Side-chain changes in a minibinder against a four helix bundle protein

The target was a four helix bundle protein from Bacteroidota, or possibly one domain of it: MRKELENRLIEFSIQIFELSKVVEKDYFETYLLNQLMRSSASAALNYGEAQGAESKKDFIHKVSLVLKELRESNVNLKILAKTGSVSDQSLMEKASEESKQLVSIFYRTAQTAKKNQGN

The starting design was an 89-residue minibinder: DEDDDDDDDDDELRAFLEDFLQAFMQQFPPSGSLGEVLKAIMSKNGTKESAPEALDIGVKFAADGDDDEADEDAVVEMAVRLIKFLRRR

The site on the target had an aromatic patch (Tyr27, Phe28, Tyr31), an aliphatic patch (Val75, Ile79) and charged residues including Glu29, Lys68, Arg71, Glu72 and Lys78. The binder met it with helices 4 and 5. All structures and effects on binding described here were computed, not measured in a laboratory. Each mutant was made from the best design so far, called the working design, and substituted residues always belong to the binder.

The first mutant was Leu55Phe/Ala63Lys/Glu77Met. Leu55 had rested on target Phe28 and Ala63 on target Arg71 and Glu72, while Glu77 had no steady partner. The mutant was predicted to lose affinity and was dropped. It could not be placed reliably on the target, so crowding by the larger side chains was only a guess.

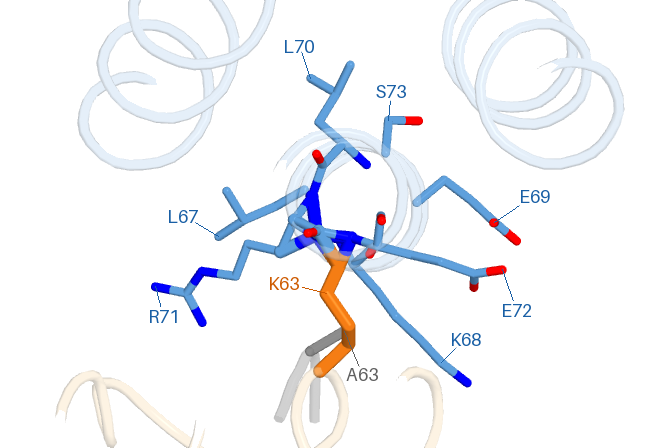
Ala63Lys near target Lys68, Arg71 and Glu72, with the old side chain gray, the new one orange and target residues blue. Throughout, dashed lines are the polar contacts of just the one model drawn; only those that persist from model to model count as bonds in the text.

In Pro52Ala/Leu86Ala/Arg88Ser, Pro52 had touched target Tyr31, Leu86 target Phe28, and Arg88 nothing consistently. The prediction read as a probable gain in affinity, and this became the working design. Both alanines kept those partners, and binder Lys48 reached target Phe28. Removing a proline may have steadied helix 4, although that substitution was never tested alone.

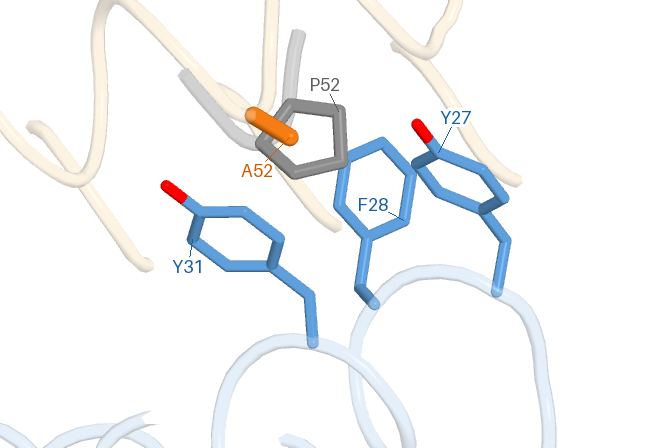
Pro52Ala beside target Tyr27, Phe28 and Tyr31.

Val59Trp/Val76Thr replaced valines that had lain against target Glu72, Val75 and Asn76, and target Lys78, Ile79 and Lys82, respectively. It was modelled as probably a worse binder and set aside. Trp59 hydrogen-bonded to target Glu72, but binder Lys60 and Ala63 lost their packing there, and Thr76 only grazed the target. The bulky indole may have propped helix 4 away.

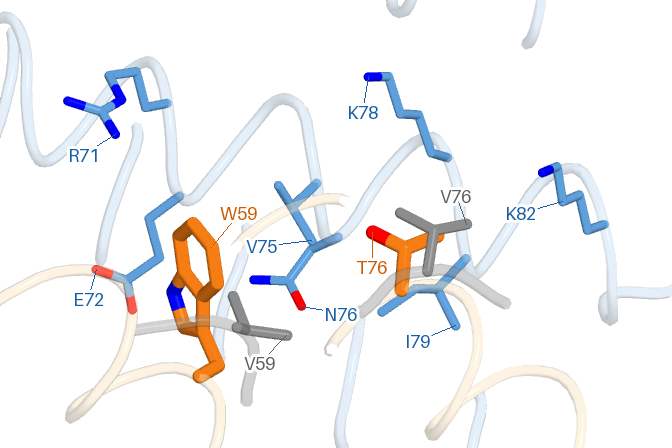
Val59Trp/Val76Thr with target Glu72, Val75, Lys78 and Ile79.

Asp8Glu/Leu38Met changed a loop residue and a helix 3 residue, neither in steady contact with the target. It was a stronger predicted hit than the working design and replaced it. The new residues made no steady contact either, leaving the gain unexplained.

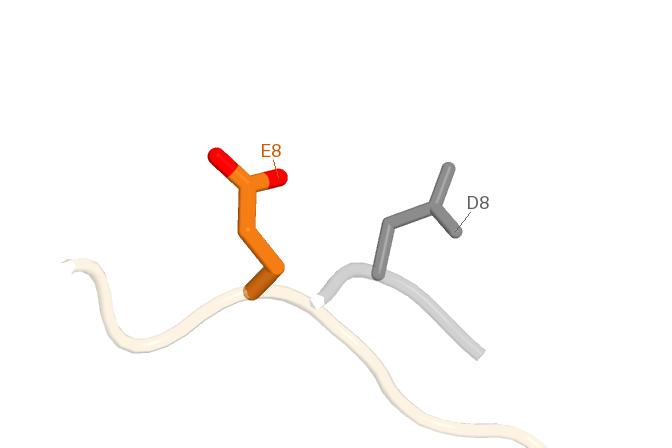
Asp8Glu, with no target residue near enough to draw.

In Glu49Arg/Ile83Val/Arg87Lys, Glu49 had brushed target Tyr27, and Ile83 had sat on target Phe28 and Thr83. Arg87 had formed salt bridges with target Asp26 and Glu29 and a hydrogen bond to the target Thr83 backbone. Per the model, affinity probably rose, and all three were kept. Arg49 and Val83 held the old contacts. Lys87 gave up only the Asp26 bridge and added packing on target Phe28, while binder Asp67 paired with target Arg71 and binder Val76 lost some packing. Smaller side chains may have seated this end of helix 5 better.

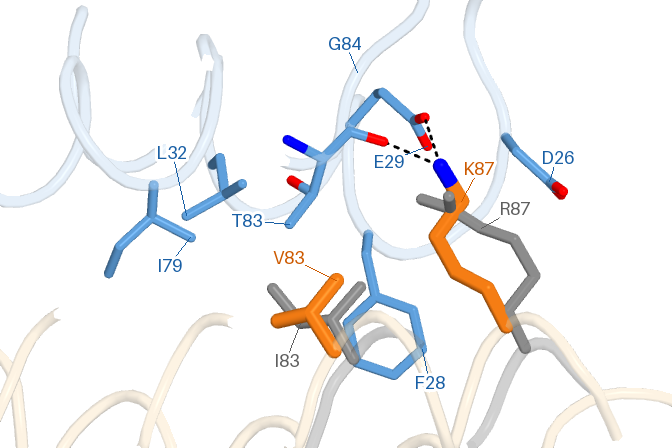
Arg87Lys/Ile83Val with target Asp26, Phe28, Glu29 and Thr83.

Next came Asp6Lys/Ala51Leu/Glu77Arg. Asp6 had lacked a partner, Ala51 had lain on target Phe28, and Glu77 had skimmed target Lys82. The mutant was expected to lose much of its affinity and was discarded. Leu51 still met target Phe28, but binder Lys87 no longer did, suggesting that extra bulk disturbed the fit around the ring.

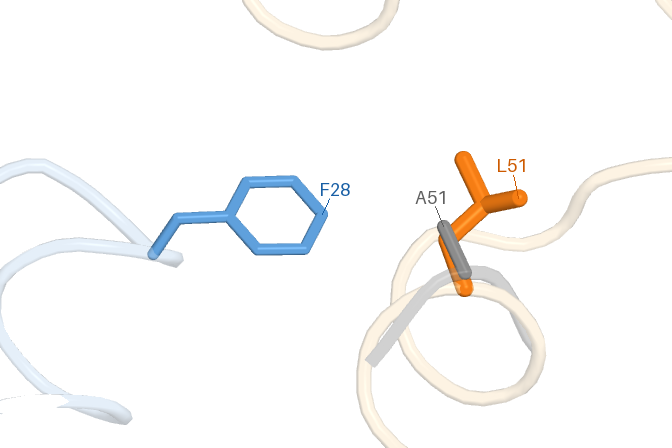
Ala51Leu beside target Phe28.

In Val59Thr/Lys60Tyr/Asp73Phe, Val59 had contacted target Glu72, Val75 and Asn76, Lys60 had sat near the like charge of target Arg38, and Asp73 had grazed target Lys78. The prediction pointed to a large loss, so the working design stayed. The binder shifted, with all three new residues out of contact and binder Phe16 on target Val75 and Asn76. A hydroxyl at position 59 may have suited that greasy spot poorly.

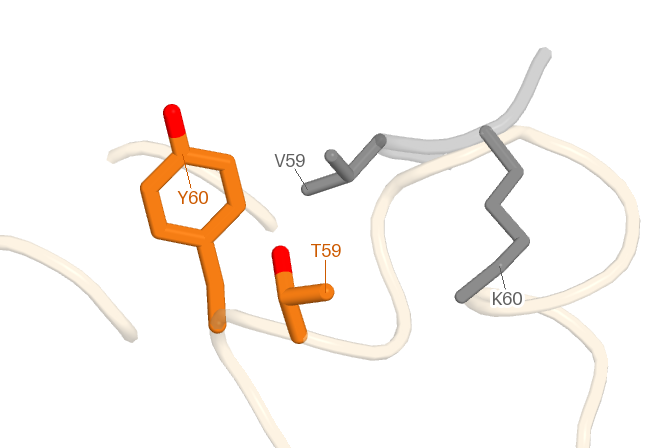
Val59Thr/Lys60Tyr, with the previous binder overlaid on the mutant and no target residue near enough to draw.

Ala51Val/Ala62Lys replaced alanines that had rested on target Phe28 and Val75, respectively. It was computed to be a far worse binder and was dropped. Val51 kept its partner, Lys62 scarcely reached its own, and binder Gly65 lost a backbone hydrogen bond to target Arg71. Either position may have lacked room for a larger residue.

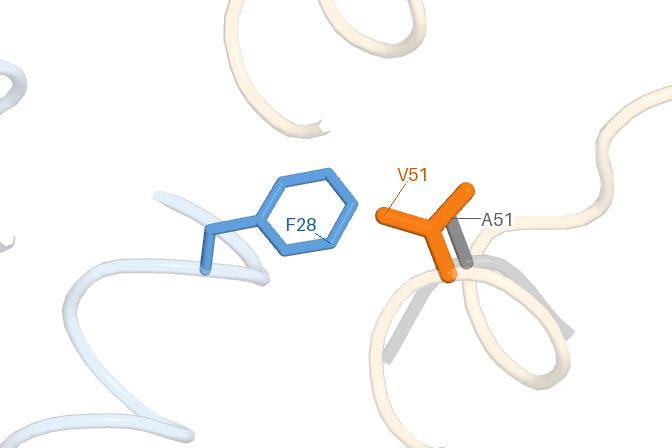
Ala51Val beside target Phe28.

In Val59Asn/Asp64Glu/Val83Tyr, Val59 had covered target Val75 and its neighbours, Asp64 had paired with target Lys68, and Val83 had touched target Phe28 and Thr83. This was a much weaker predicted hit and was not kept. No dependable pose emerged, so polarity at 59 and bulk at 83 remained only plausible causes.

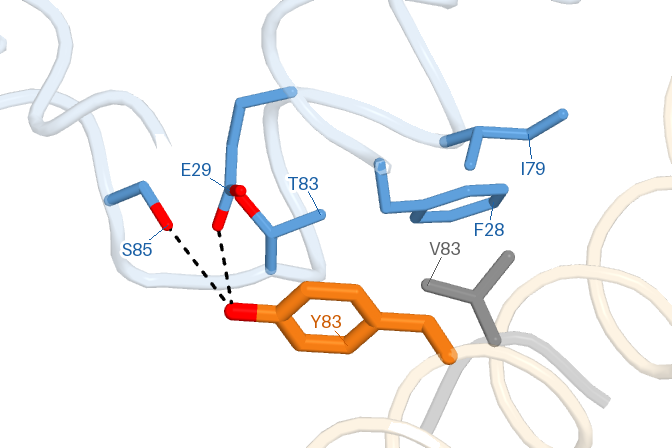
Val83Tyr with target Phe28, Glu29, Ile79 and Thr83.

In Ala63Leu/Asp64Glu/Ala86Leu, Ala63 had lain against target Arg71 and Glu72, Asp64 had paired with target Lys68, and Ala86 had touched target Phe28. By the model's account, affinity probably fell sharply, and the mutant was discarded. All three kept their partners and Leu63 also reached target Val75, but binder Leu55 and Asp56 let go of target Tyr31. The leucines may have levered the helices outward.

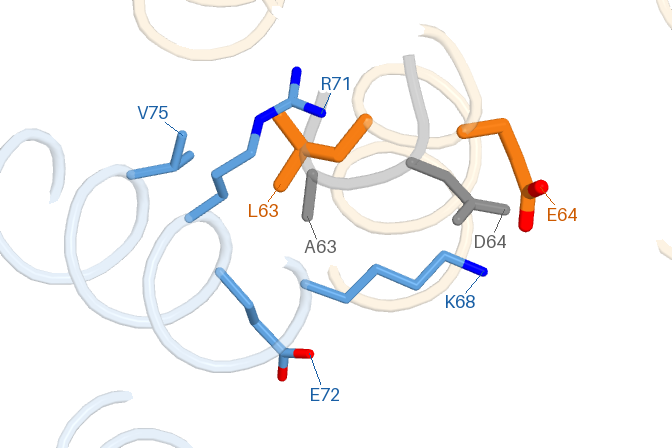
Ala63Leu/Asp64Glu with target Lys68, Arg71, Glu72 and Val75.

Asp6Ala/Ser31Thr/Asp67Leu altered two residues without steady partners and the loop residue Asp67, which had bridged to target Arg71 and touched target Tyr107. The mutant was predicted to gain affinity and became the working design. Ala6, in helix 1, settled on target Tyr27 and binder Val80 on target Ile79, while Thr31 and Leu67 made no steady contact. The added nonpolar packing perhaps outweighed the lost polar links to target Arg71.

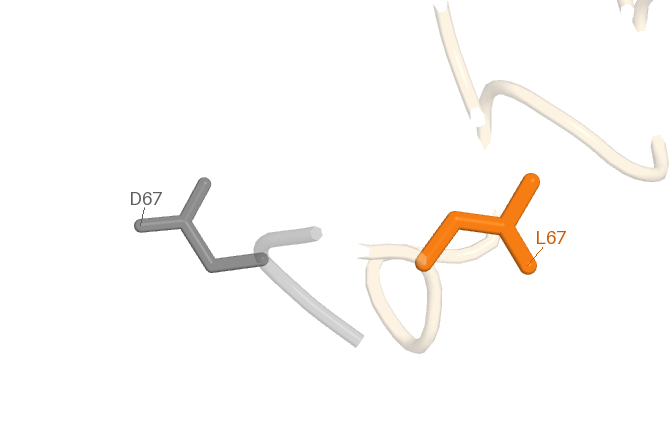
Asp67Leu, with the previous binder overlaid on the mutant and no target residue near enough to draw.

In Lys48Tyr/Val59Gly/Lys60Asn, Lys48 had lain on target Tyr27 and Phe28, Val59 on target Val75 and Asn76, and Lys60 had paired with target Glu72. The prediction read as a large loss, and the mutant was dropped. The binder moved, leaving all three positions without steady contacts. Glycine probably removed a nonpolar anchor and may have loosened helix 4.

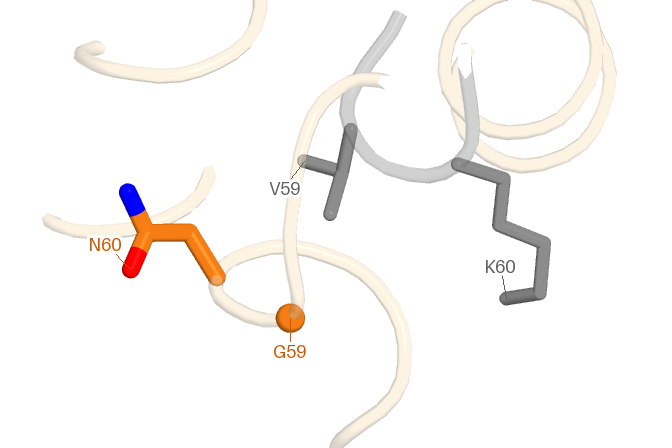
Val59Gly/Lys60Asn, with the previous binder overlaid on the mutant and no target residue near enough to draw.

Lys48Arg/Ala51Phe/Lys87Tyr changed three residues surrounding target Phe28, of which Lys87 had also bonded to target Glu29 and the Thr83 backbone. It was modelled as a far worse binder and set aside. All three still met the ring, but Tyr87 traded the lysine's bonds for hydrogen bonds to target Glu29 and the Phe28 backbone. The lost charge pair or crowding at 51 could have been responsible.

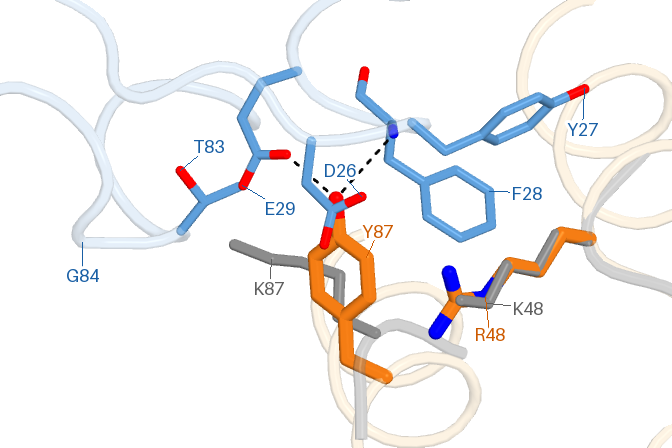
Lys87Tyr/Lys48Arg with target Tyr27, Phe28, Glu29 and Thr83.

In Ala6Val/Arg49Leu/Lys60His, Ala6 had rested on target Tyr27, Arg49 had brushed it, and Lys60 had bridged to target Glu72. This was a much weaker predicted hit and was not kept. Val6, Leu49 and binder Lys48 all left target Tyr27, and His60 only skimmed target Lys68 and Glu72. Shorter and mostly uncharged, histidine was probably a poor stand-in for lysine.

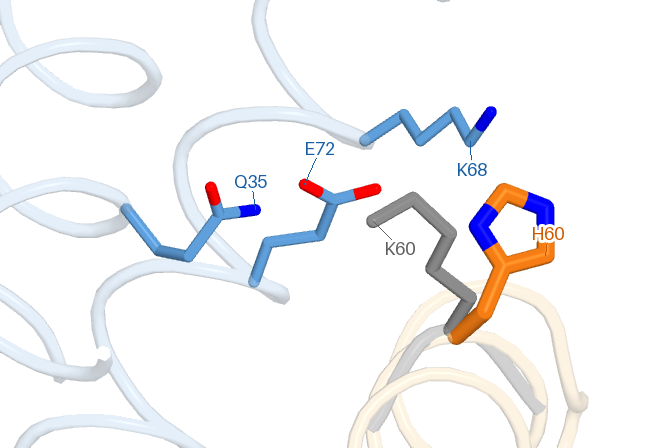
Lys60His with target Gln35, Lys68 and Glu72.

Ala51Arg/Val83Ile altered two residues on target Phe28, the second also touching target Thr83. Per the model, affinity probably dropped steeply, so the working design stayed. Ile83 kept both contacts, but Arg51 hardly met the ring, and binder Ala6 and Leu55 lost target Tyr27 and Tyr31, respectively. Since earlier working designs had carried Ile83, the long, charged arginine was the likelier cause.

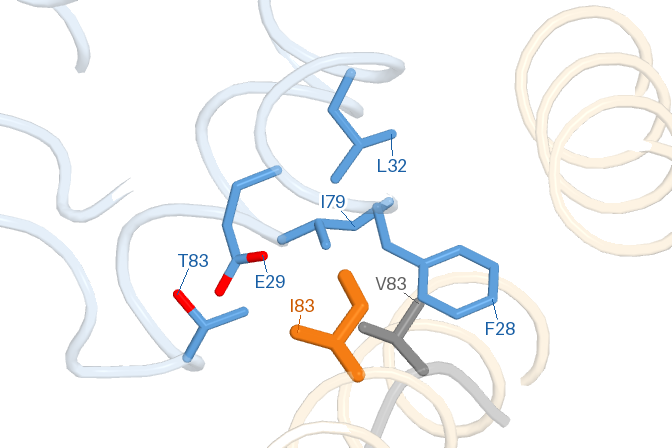
Val83Ile with target Phe28, Leu32, Ile79 and Thr83.

In Lys48Thr/Asp56Arg/Ala63Gly, Lys48 had touched target Tyr27 and Phe28, Asp56 had hydrogen-bonded to target Tyr31 and Gln35, and Ala63 had sat on target Arg71 and Glu72. The mutant was expected to lose affinity and was dropped. Thr48 kept its partners, Arg56 leaned on target Tyr31 without the hydrogen bond, and Gly63 made only glancing contact. Losing that bond or alanine's methyl group may have loosened the fit.

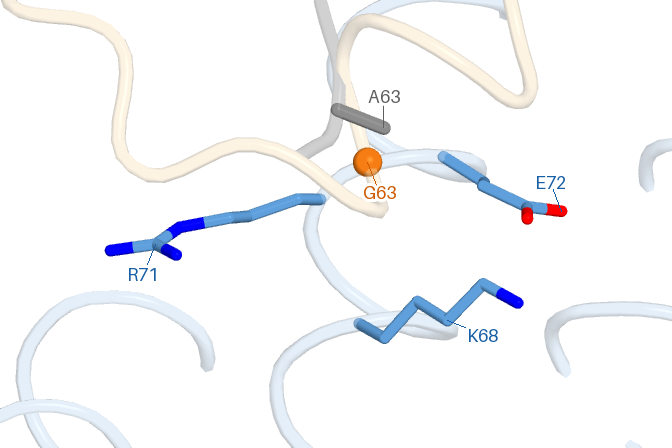
Ala63Gly with target Lys68, Arg71 and Glu72.

In Leu55Arg/Val59Tyr/Val83Phe, Leu55 had rested on target Tyr31, Val59 on target Val75 and Asn76, and Val83 on target Phe28 and Thr83. The prediction indicated a large loss, and the mutant was discarded. No reliable pose was found, perhaps because a charge and two rings could not fit where aliphatic side chains had been.

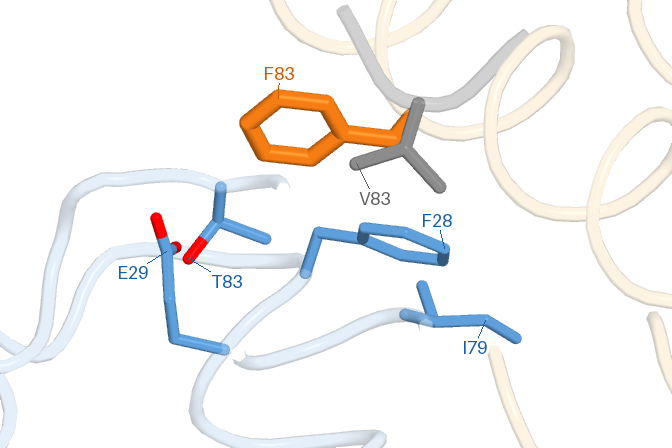
Val83Phe with target Phe28, Glu29, Ile79 and Thr83.

In Glu2Asp/Asp73Val, Glu2 in helix 1 had sat near the like charge of target Asp26, and Asp73 in helix 5 had grazed target Lys78. It was computed to be probably a neutral change, and the working design stayed. Neither new residue had a steady partner, suggesting that these edge positions mattered little.

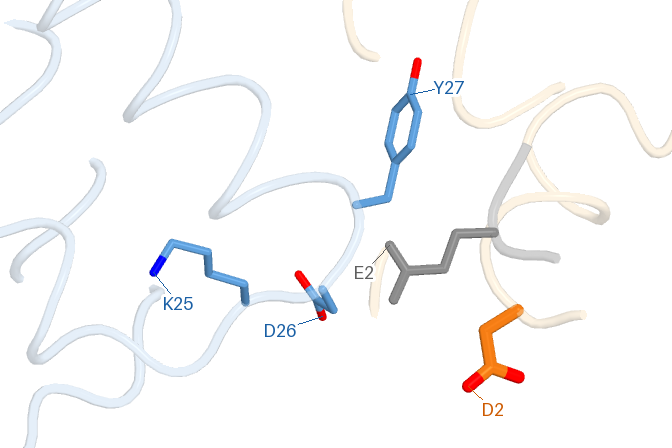
Glu2Asp with target Lys25, Asp26 and Tyr27.

In Leu55Met/Ala63Leu/Val83Gln, Leu55 had touched target Tyr31, Ala63 target Arg71 and Glu72, and Val83 target Phe28 and Thr83. It was a far weaker predicted hit and was dropped. Met55 moved to target Phe28, Leu63 reached target Val75, and Gln83 hydrogen-bonded to target Glu29, but binder Lys48, Val59 and Ala62 lost packing. The larger side chains apparently gained contacts at their neighbours' expense.

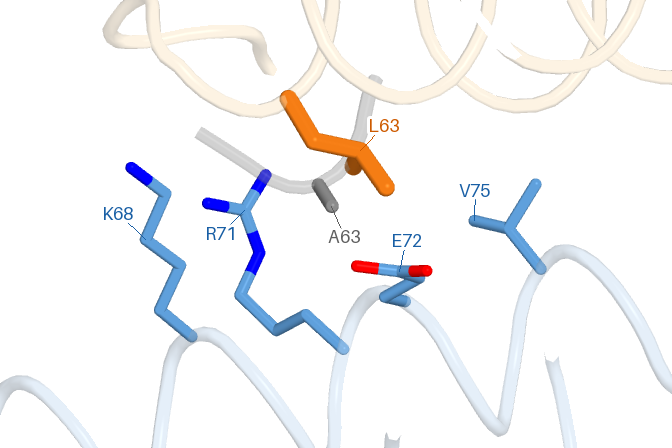
Ala63Leu with target Lys68, Arg71, Glu72 and Val75.

The best design carried Pro52Ala/Leu86Ala/Arg88Ser, Asp8Glu/Leu38Met, Glu49Arg/Ile83Val/Arg87Lys and Asp6Ala/Ser31Thr/Asp67Leu. It was predicted to bind far better than the start, with a confidently modelled interface. Its sequence was: DEDDDADEDDDELRAFLEDFLQAFMQQFPPTGSLGEVMKAIMSKNGTKRSAAEALDIGVKFAADGDLDEADEDAVVEMAVRLVKFAKSR

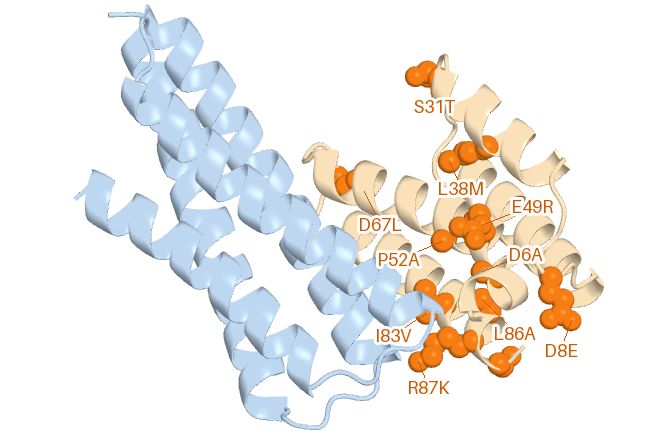
The final complex, with the target pale blue, the binder pale orange and side chains that differ from the start as orange spheres.

Because substitutions came in groups, the lessons for single positions are inferences. The predictions favored compact nonpolar side chains against the target's aromatic patch: binder Ala51, Val83 and Ala86 on target Phe28, binder Ala52 and Leu55 on target Tyr31, and binder Ala6, helped by the long chain of Lys48, on target Tyr27. They likewise favored binder Val59, Ala62, Ala63, Val76, Ala79 and Val80 along the target helix bearing Val75 and Ile79. Around this core they favored complementary polar groups, with binder Lys87 on target Glu29, binder Lys60 on target Glu72, binder Asp56 on target Tyr31 and Gln35, and binder Glu72 and Glu77 on target Lys78 and Lys82. They disfavored every mutant that replaced Val59 or Leu55, or that put a larger side chain at binder position 51, 62, 63, 83 or 86.